# Tuning a nanobody against a RelE/ParE family toxin

The target is a RelE/ParE family toxin from a type II toxin-antitoxin system in Gammaproteobacteria. The site spans an N-terminal strand and neighboring helices, mixing aromatic and aliphatic side chains with charged ones.

Target sequence: MEIKWLRKAIANIEAEFRYIAEEHPQAAERFINEVWRLTQLLKEQPAMGQEGRVPETRELILHNYPYIIPYRVRNNTIQVLRVFHSHRRTPTKW

Starting nanobody: QVQLQESGGGLVQPGGSLRLSCAASGSTGLLGRMGWYRQAPGKQREQVATISIVGNTDYADSVKGRFTISRDNAKNTVYLQMNSLKPEDTAVYYCNALQLFSTSGATESWGQGTQVTVSS

A model of the two together, with the target as the first chain:
Amino acid sequence: MEIKWLRKAIANIEAEFRYIAEEHPQAAERFINEVWRLTQLLKEQPAMGQEGRVPETRELILHNYPYIIPYRVRNNTIQVLRVFHSHRRTPTKW
Amino acid sequence: QVQLQESGGGLVQPGGSLRLSCAASGSTGLLGRMGWYRQAPGKQREQVATISIVGNTDYADSVKGRFTISRDNAKNTVYLQMNSLKPEDTAVYYCNALQLFSTSGATESWGQGTQVTVSS
Repeated sequence: MEIKWLRKAIANIEAEFRYIAEEHPQAAERFINEVWRLTQLLKEQPAMGQEGRVPETRELILHNYPYIIPYRVRNNTIQVLRVFHSHRRTPTKW
Repeated sequence: QVQLQESGGGLVQPGGSLRLSCAASGSTGLLGRMGWYRQAPGKQREQVATISIVGNTDYADSVKGRFTISRDNAKNTVYLQMNSLKPEDTAVYYCNALQLFSTSGATESWGQGTQVTVSS
């Protein structure tokens, strides 16, 4: 099973990395590594996230960081949809 | 995809210095670890130095104290300053970059290589 990132999810990660790195570059790298580590676990456990707010999606919760990673499984592929701060607005469609 | 272009190789006498550069283009996201590897004739490719996106470095024992890796994230460019060169440093030097977050998954890219020859 492979993982593919939507362009918006990539843009989300870049923006968050830059924001954190302005004051805390080592924390920014740890954030990147944690996002990568958790999403790679989806290869073995695609259902490990909780039921998503949008139908047919699931959500990974980063407990050490206030971020949510909505994703879905289609055609033996994990599609990472977004990476957003848990205190931002909740969309009704991804 | 990410394209890597090395430059700065050449012929130099023992004890001399060279500075290698590797510019990345075509990146659609953050470049993670970048690095330099080398391959001498008849030998396997070996790691020389790596540098993380935030500047954490790792060096092969054979080059510690002589080589310095650095990067410029604004230019997506990695550098290798090579001092006190020895004949055993003669090799083709390859640039490497890892992109973790892409539309096609994690992607590892290699340059075409630049020749460094250290001879008296």

Residues are numbered sequentially along each chain, not by an antibody scheme. Nothing here has been made or tested; all structures and binding effects are computed.

The nanobody starts with all three binding loops on the site. In CDR1, L30 lies against target I13, E14 and F17. In CDR2, I53 and V54 meet target F17, while S52 and N56 hydrogen-bond to target E29. In CDR3, L100 and F101 reach target W36, and S102 pairs with the target's strand.

Every swap is in the nanobody. Each design is compared with the reference, the best so far, beginning with the starting sequence.

## S52G, F101M, S102F and S104K

Problem: What happens with S52G in CDR2 and F101M, S102F and S104K in CDR3?

Solution: Predicted binding is much weaker, and no reliable pose emerges. Glycine lacks the hydroxyl S52 offers target E29, and methionine replaces a ring nestled among target W5, I13, I32, V35 and W36. Either could matter, as could the added bulk at 102 and 104.

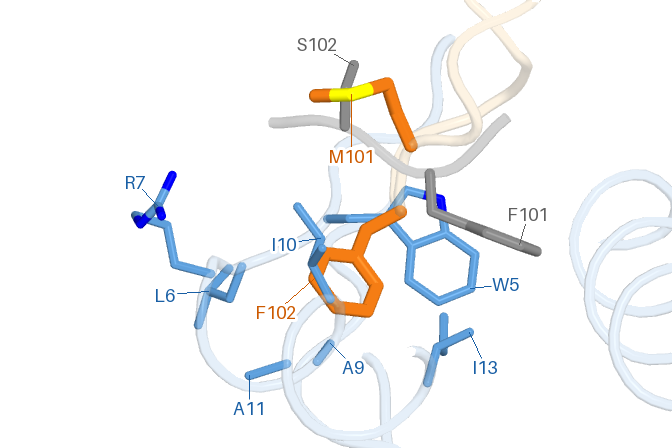
F101M and S102F overlaid on the reference pose near target W5, I10 and I13, with old side chains gray, new ones orange and target residues blue. The close-ups each come from a single predicted structure, whose polar contacts are dashed; only those that persist from model to model count as bonds in the text.

## G29P, L30F, I53P and F101V

Problem: How do G29P, L30F, I53P and F101V fare across the three loops?

Solution: The set is expected to hurt badly, leaving the docking uncertain. L30 and I53 both rest on target F17 in the reference, and valine is much smaller than F101. The prolines may also distort their loops, so no single swap can be blamed.

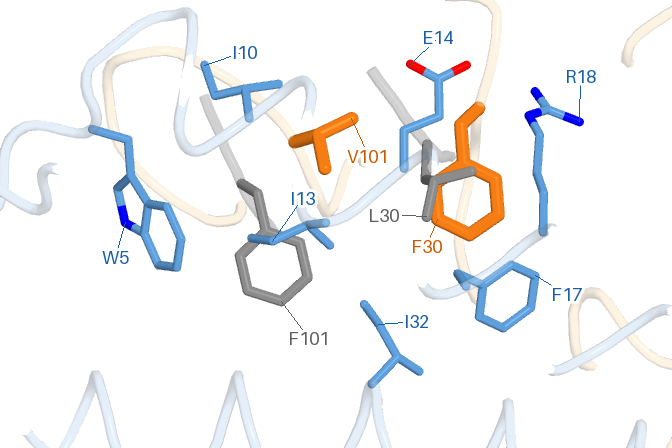
F101V and L30F with target W5, I13, E14, F17 and I32.

## T28S, S52G, L100V and S104P

Problem: What follows from combining T28S, S52G, L100V and S104P?

Solution: This design is far inferior by the score and has no dependable pose. T28 has no steady partner, but S52G removes a hydrogen bond to target E29, L100V shortens a side chain on target W36, and S104P stiffens CDR3. Their effects cannot be separated.

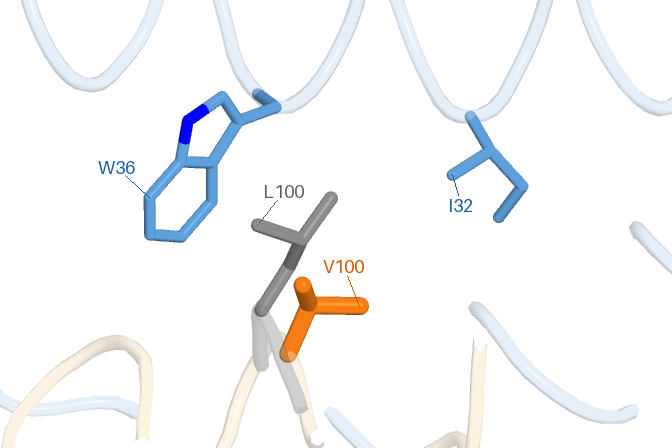
L100V beside target I32 and W36.

## L100I

Problem: Does it matter if CDR3 carries L100I?

Solution: The swap is predicted to be harmless, with no gain. Isoleucine lies against target W36 as leucine does, suggesting that this contact tolerates different branching. The reference keeps L100.

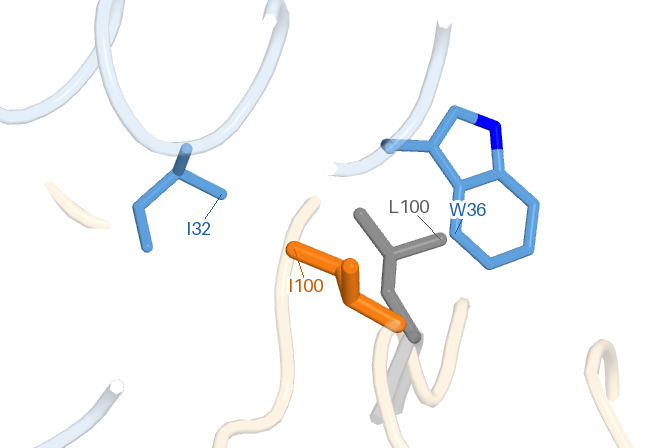
L100I beside target I32 and W36.

## L100V, S102R, T103S and G105N

Problem: How does CDR3 respond to L100V, S102R, T103S and G105N?

Solution: Together they are predicted to be very harmful, and the pose becomes unreliable. In the reference, S102 forms a backbone-to-backbone hydrogen bond with target W5, while T103 and G105 only graze the target. A bulky arginine might disturb that pairing, but it is not tried alone.

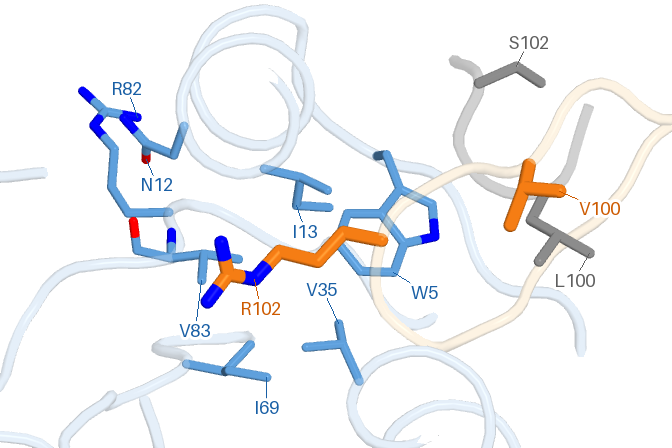
S102R and L100V overlaid on the reference pose near target W5, I13, V35 and R82.

## N56E

Problem: What does N56E do in CDR2?

Solution: Predicted binding is weaker, with no trustworthy pose. N56 hydrogen-bonds to target Q26 and E29. Glutamate brings a longer, negative side chain toward E29, so charge repulsion is a plausible cause.

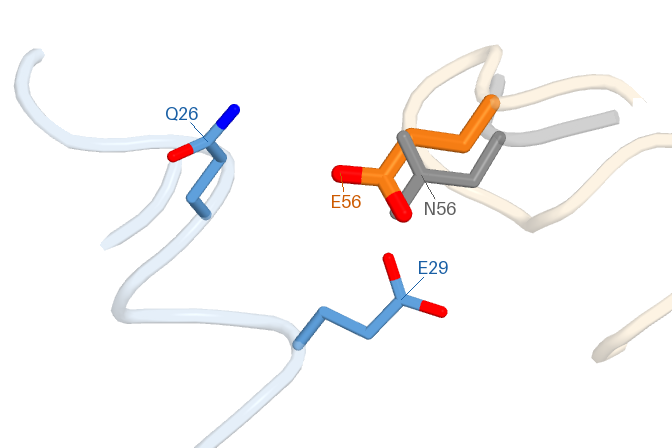
N56E with target Q26 and E29.

## F101Y

Problem: What is the effect of one added hydroxyl, F101Y, in CDR3?

Solution: It is expected to hurt greatly, and the nanobody no longer docks convincingly. Target W5, I13, I32, V35 and W36 form a hydrophobic pocket around F101. That pocket probably lacks the room or the polar partner a hydroxyl needs.

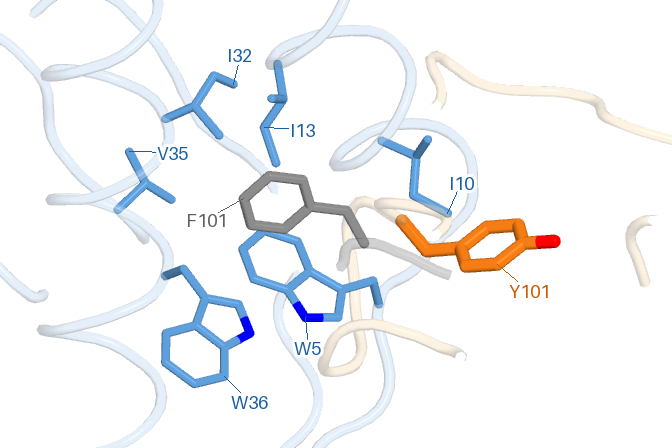
F101Y overlaid on the reference pose among target W5, I10, I13, I32, V35 and W36.

## S27E

Problem: What comes of placing a charge in CDR1 with S27E?

Solution: Predicted binding is much stronger. Serine has no steady partner, whereas glutamate forms a salt bridge with target R7. The extra reach and complementary charge likely explain the gain. This design becomes the reference.

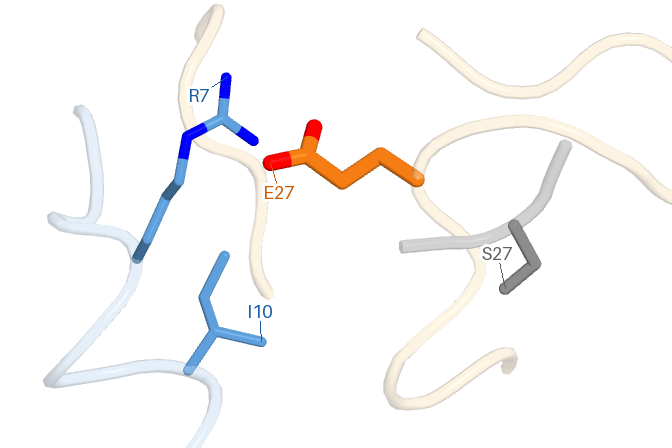
S27E with target R7 and I10.

## G29S

Problem: How does G29S, also in CDR1, compare?

Solution: The swap is predicted to be helpful. Glycine only brushes target E14, but serine hydrogen-bonds to it, and nanobody F101 gains contact with target I10. A small hydrogen-bond donor seems well suited to this acidic spot. The reference now carries S27E and G29S.

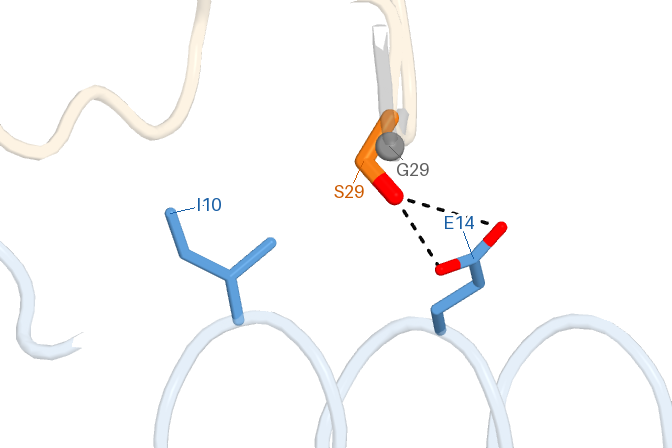
G29S with target I10 and E14.

## L30S, S52G, S102T and S104T

Problem: What do L30S, S52G, S102T and S104T do together?

Solution: The design is far inferior by the score, without a credible pose. Serine gives up L30's hydrophobic bulk against target I13, E14 and F17, glycine cannot replace S52's bond to target E29, and threonine adds branching at the strand pairing. S52G recurs in poorly scoring designs, but never alone, so it remains only a suspect.

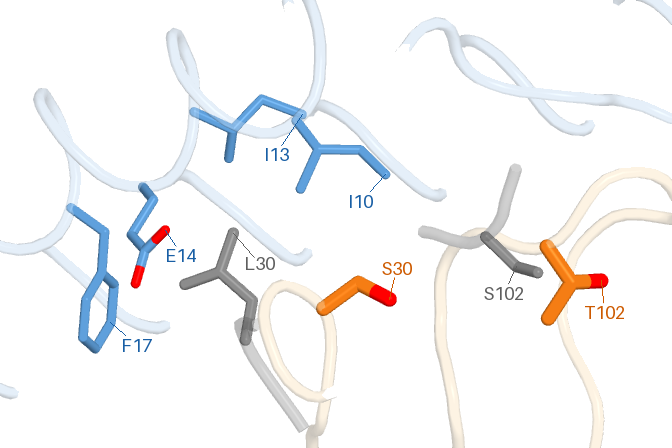
L30S and S102T overlaid on the reference pose near target I10, I13, E14 and F17.

## G32N

Problem: Does adding a side chain to CDR1 with G32N change things?

Solution: Predicted binding is about the same. Asparagine grazes target I32, where glycine has no steady contact, and nanobody A106 settles against target W36. Meanwhile I53 loses target E29 and I32, and L100 loses target I32. Gains and losses may cancel, and the reference stays.

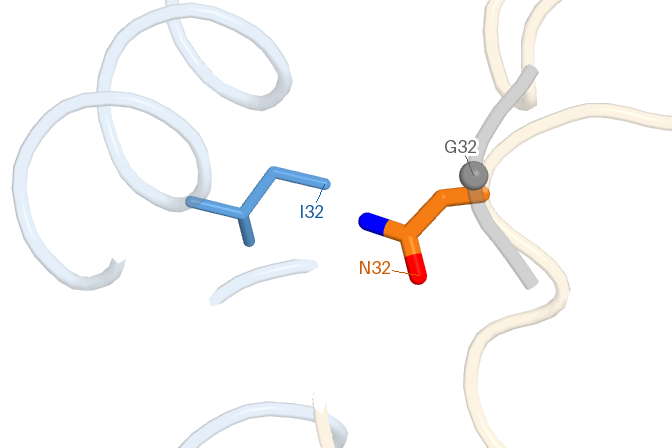
Nanobody G32N beside target I32.

## V54H

Problem: How does V54H fare in CDR2?

Solution: It is expected to hurt. Valine rests on target F17, P25 and E29. Histidine keeps P25 and E29, adds Q26 and hydrogen-bonds to E29, but leaves F17. Nanobody N56 also loses its bonds to target Q26 and E29, and I53 slips off E29. The new bond apparently does not repay those losses.

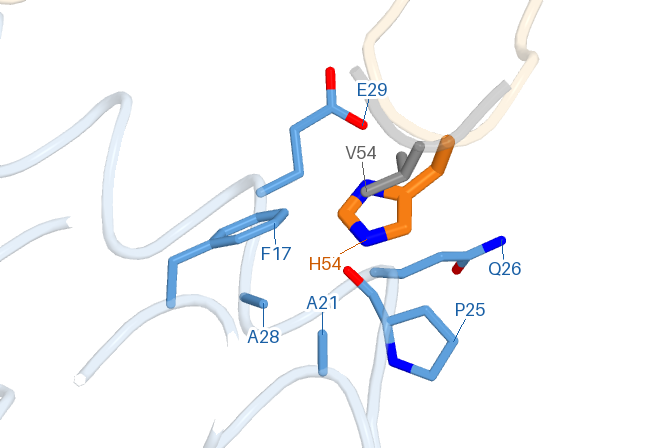
V54H with target F17, P25, Q26 and E29.

## L31I

Problem: What does L31I change in CDR1?

Solution: The swap is predicted to be harmless. Neither side chain steadily touches the target. Nanobody L100 loses target I32 and F101 loses target I10, suggesting that those contacts are dispensable. The swap is not kept.

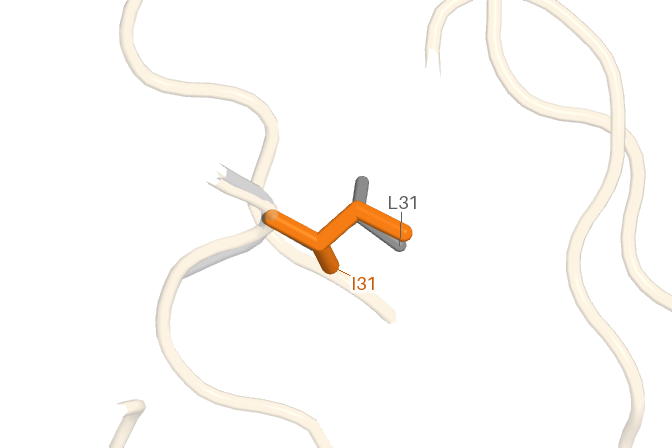
L31I, with no target residue near enough to draw.

## T28V

Problem: What happens when T28V trades a CDR1 hydroxyl for a methyl?

Solution: The design is level with the reference by the score. Position 28 has no steady partner either way, and nanobody I53 loses target I32 at no evident cost. The reference is unchanged.

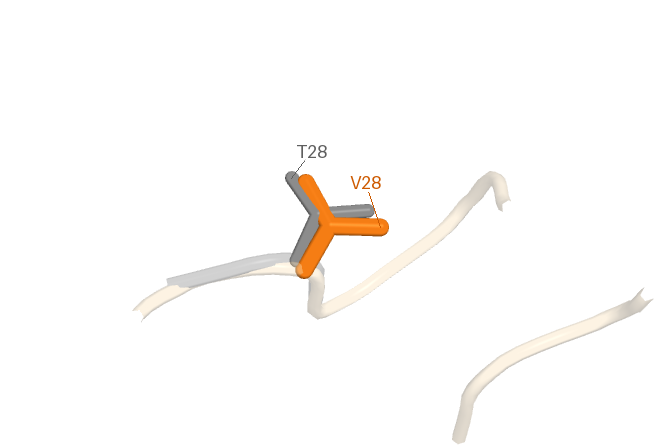
T28V, with no target residue within drawing range.

## A106E

Problem: How does a negative charge in CDR3, A106E, perform?

Solution: It is expected neither to help nor to hurt. Like alanine, the glutamate finds no steady partner, which may be why its charge earns nothing. Nanobody I53 loses target I32, and F101 loses target I10. The reference stands.

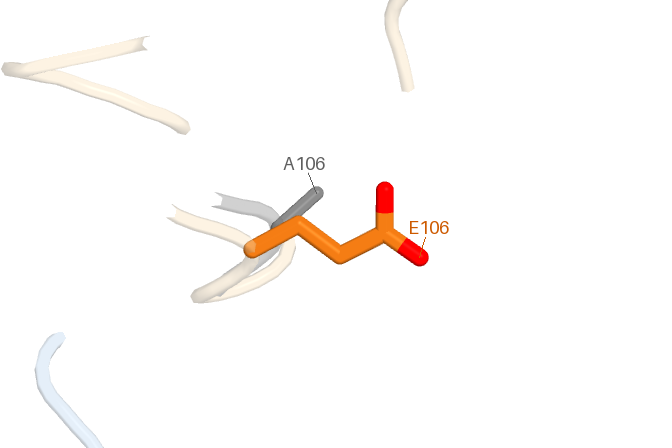
A106E, with no target residue close enough to show.

## G105A

Problem: Does the extra methyl of G105A matter in CDR3?

Solution: Predicted binding is essentially unchanged. Glycine skims target E2, I3 and K4, while alanine sits against E2. That small gain comes as nanobody I53 loses target I32 and F101 loses target I10. The reference keeps glycine.

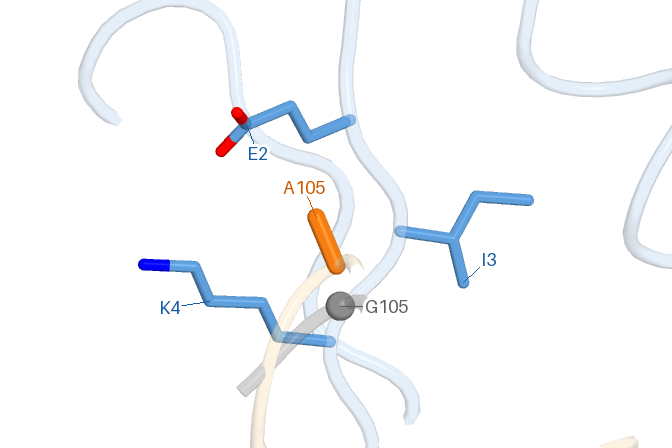
G105A with target E2, I3 and K4.

## T28V, G32N, S104T and A106E

Problem: What results from joining T28V and G32N in CDR1 with S104T and A106E in CDR3?

Solution: The combination is superior by the score and becomes the reference. V28 and E106 still lack steady partners, N32 grazes target E29, I32 and N33, and T104 skims target E2 and K4 as serine does. Nanobody T107 gains target W36, while I53 loses target E29 and I32, and L100 loses target I32.

These contacts do not clearly explain the gain. T28V, G32N and A106E are each neutral alone, and S104T is never isolated, so the credit belongs to the set.

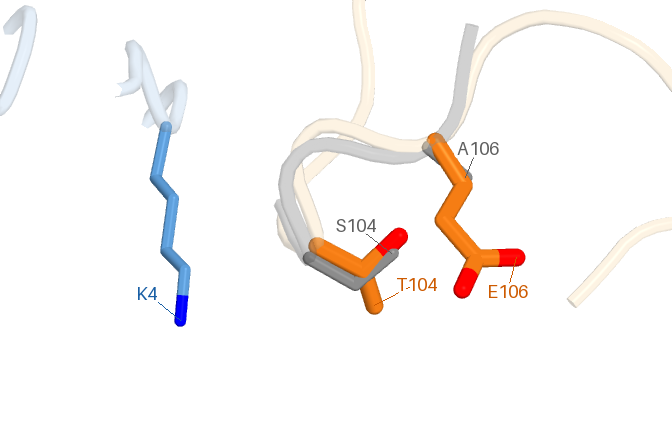
S104T and A106E, with target K4.

## L100N

Problem: What does a polar side chain, L100N, do in CDR3?

Solution: It is predicted to be harmless. Asparagine lies against target W36, as leucine and isoleucine do, so this position appears not to require a hydrophobic residue. With no gain, L100 stays.

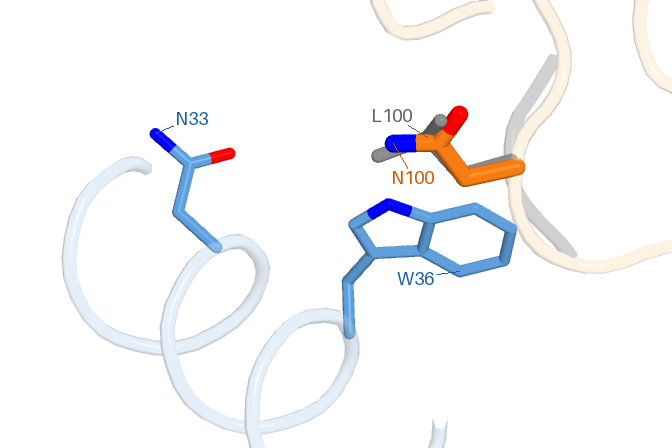
L100N with target N33 and W36.

## N56S

Problem: How does shortening a CDR2 side chain with N56S turn out?

Solution: Predicted binding holds steady, although serine only brushes target Q26 and E29 instead of hydrogen-bonding to them. Those bonds therefore seem optional, and the penalty for N56E more likely reflects its charge or size. The reference keeps N56.

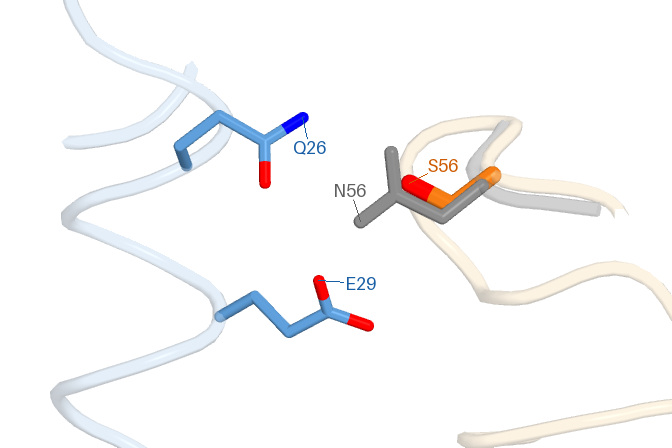
N56S with target Q26 and E29.

## The final design

The best design carries S27E, T28V, G29S, G32N, S104T and A106E. It is far superior to the start by the score, and its interface is modelled with confidence.

Final nanobody: QVQLQESGGGLVQPGGSLRLSCAASGEVSLLNRMGWYRQAPGKQREQVATISIVGNTDYADSVKGRFTISRDNAKNTVYLQMNSLKPEDTAVYYCNALQLFSTTGETESWGQGTQVTVSS

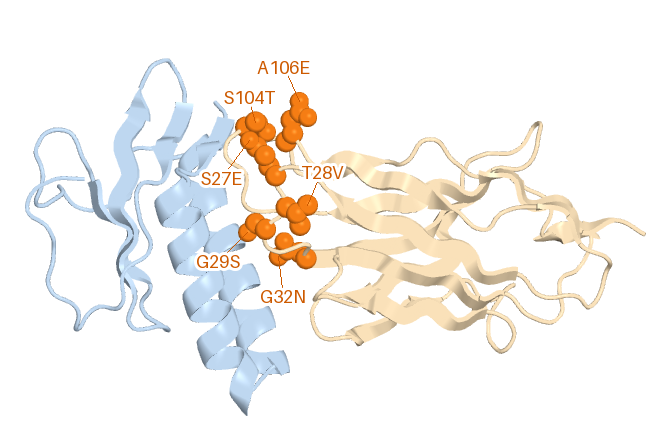
The whole final complex, with the target pale blue, the nanobody pale orange and side chains that differ from the start as orange spheres.

## What this target wants

The predictions favor a hydrophobic core. Phenylalanine at nanobody position 101 fills the pocket of target W5, I13, I32, V35 and W36, where even tyrosine is strongly disfavored. L30, I53 and V54 cover target F17. A compact nonpolar residue is preferred to histidine at 54, while 30 and 53 are varied only in combinations.

Around that core, the predictions favor complementary polar groups. Serine at 29 bonds to target E14. Glutamate at 27 gives the largest single-swap predicted gain, although its salt bridge to target R7 is not among the final model's contacts, where T103 lies against R7. S52's bond to target E29 and S102's backbone pairing with target W5 persist and seem worth preserving.

There is more freedom at 100, where leucine, isoleucine and asparagine all rest on target W36, and at 56, where asparagine and serine both serve. V28, N32, T104 and E106 are favored as a group. The predictions argue against a hydroxyl in the central pocket, a glutamate at 56 facing target E29, and changing several core contacts at once.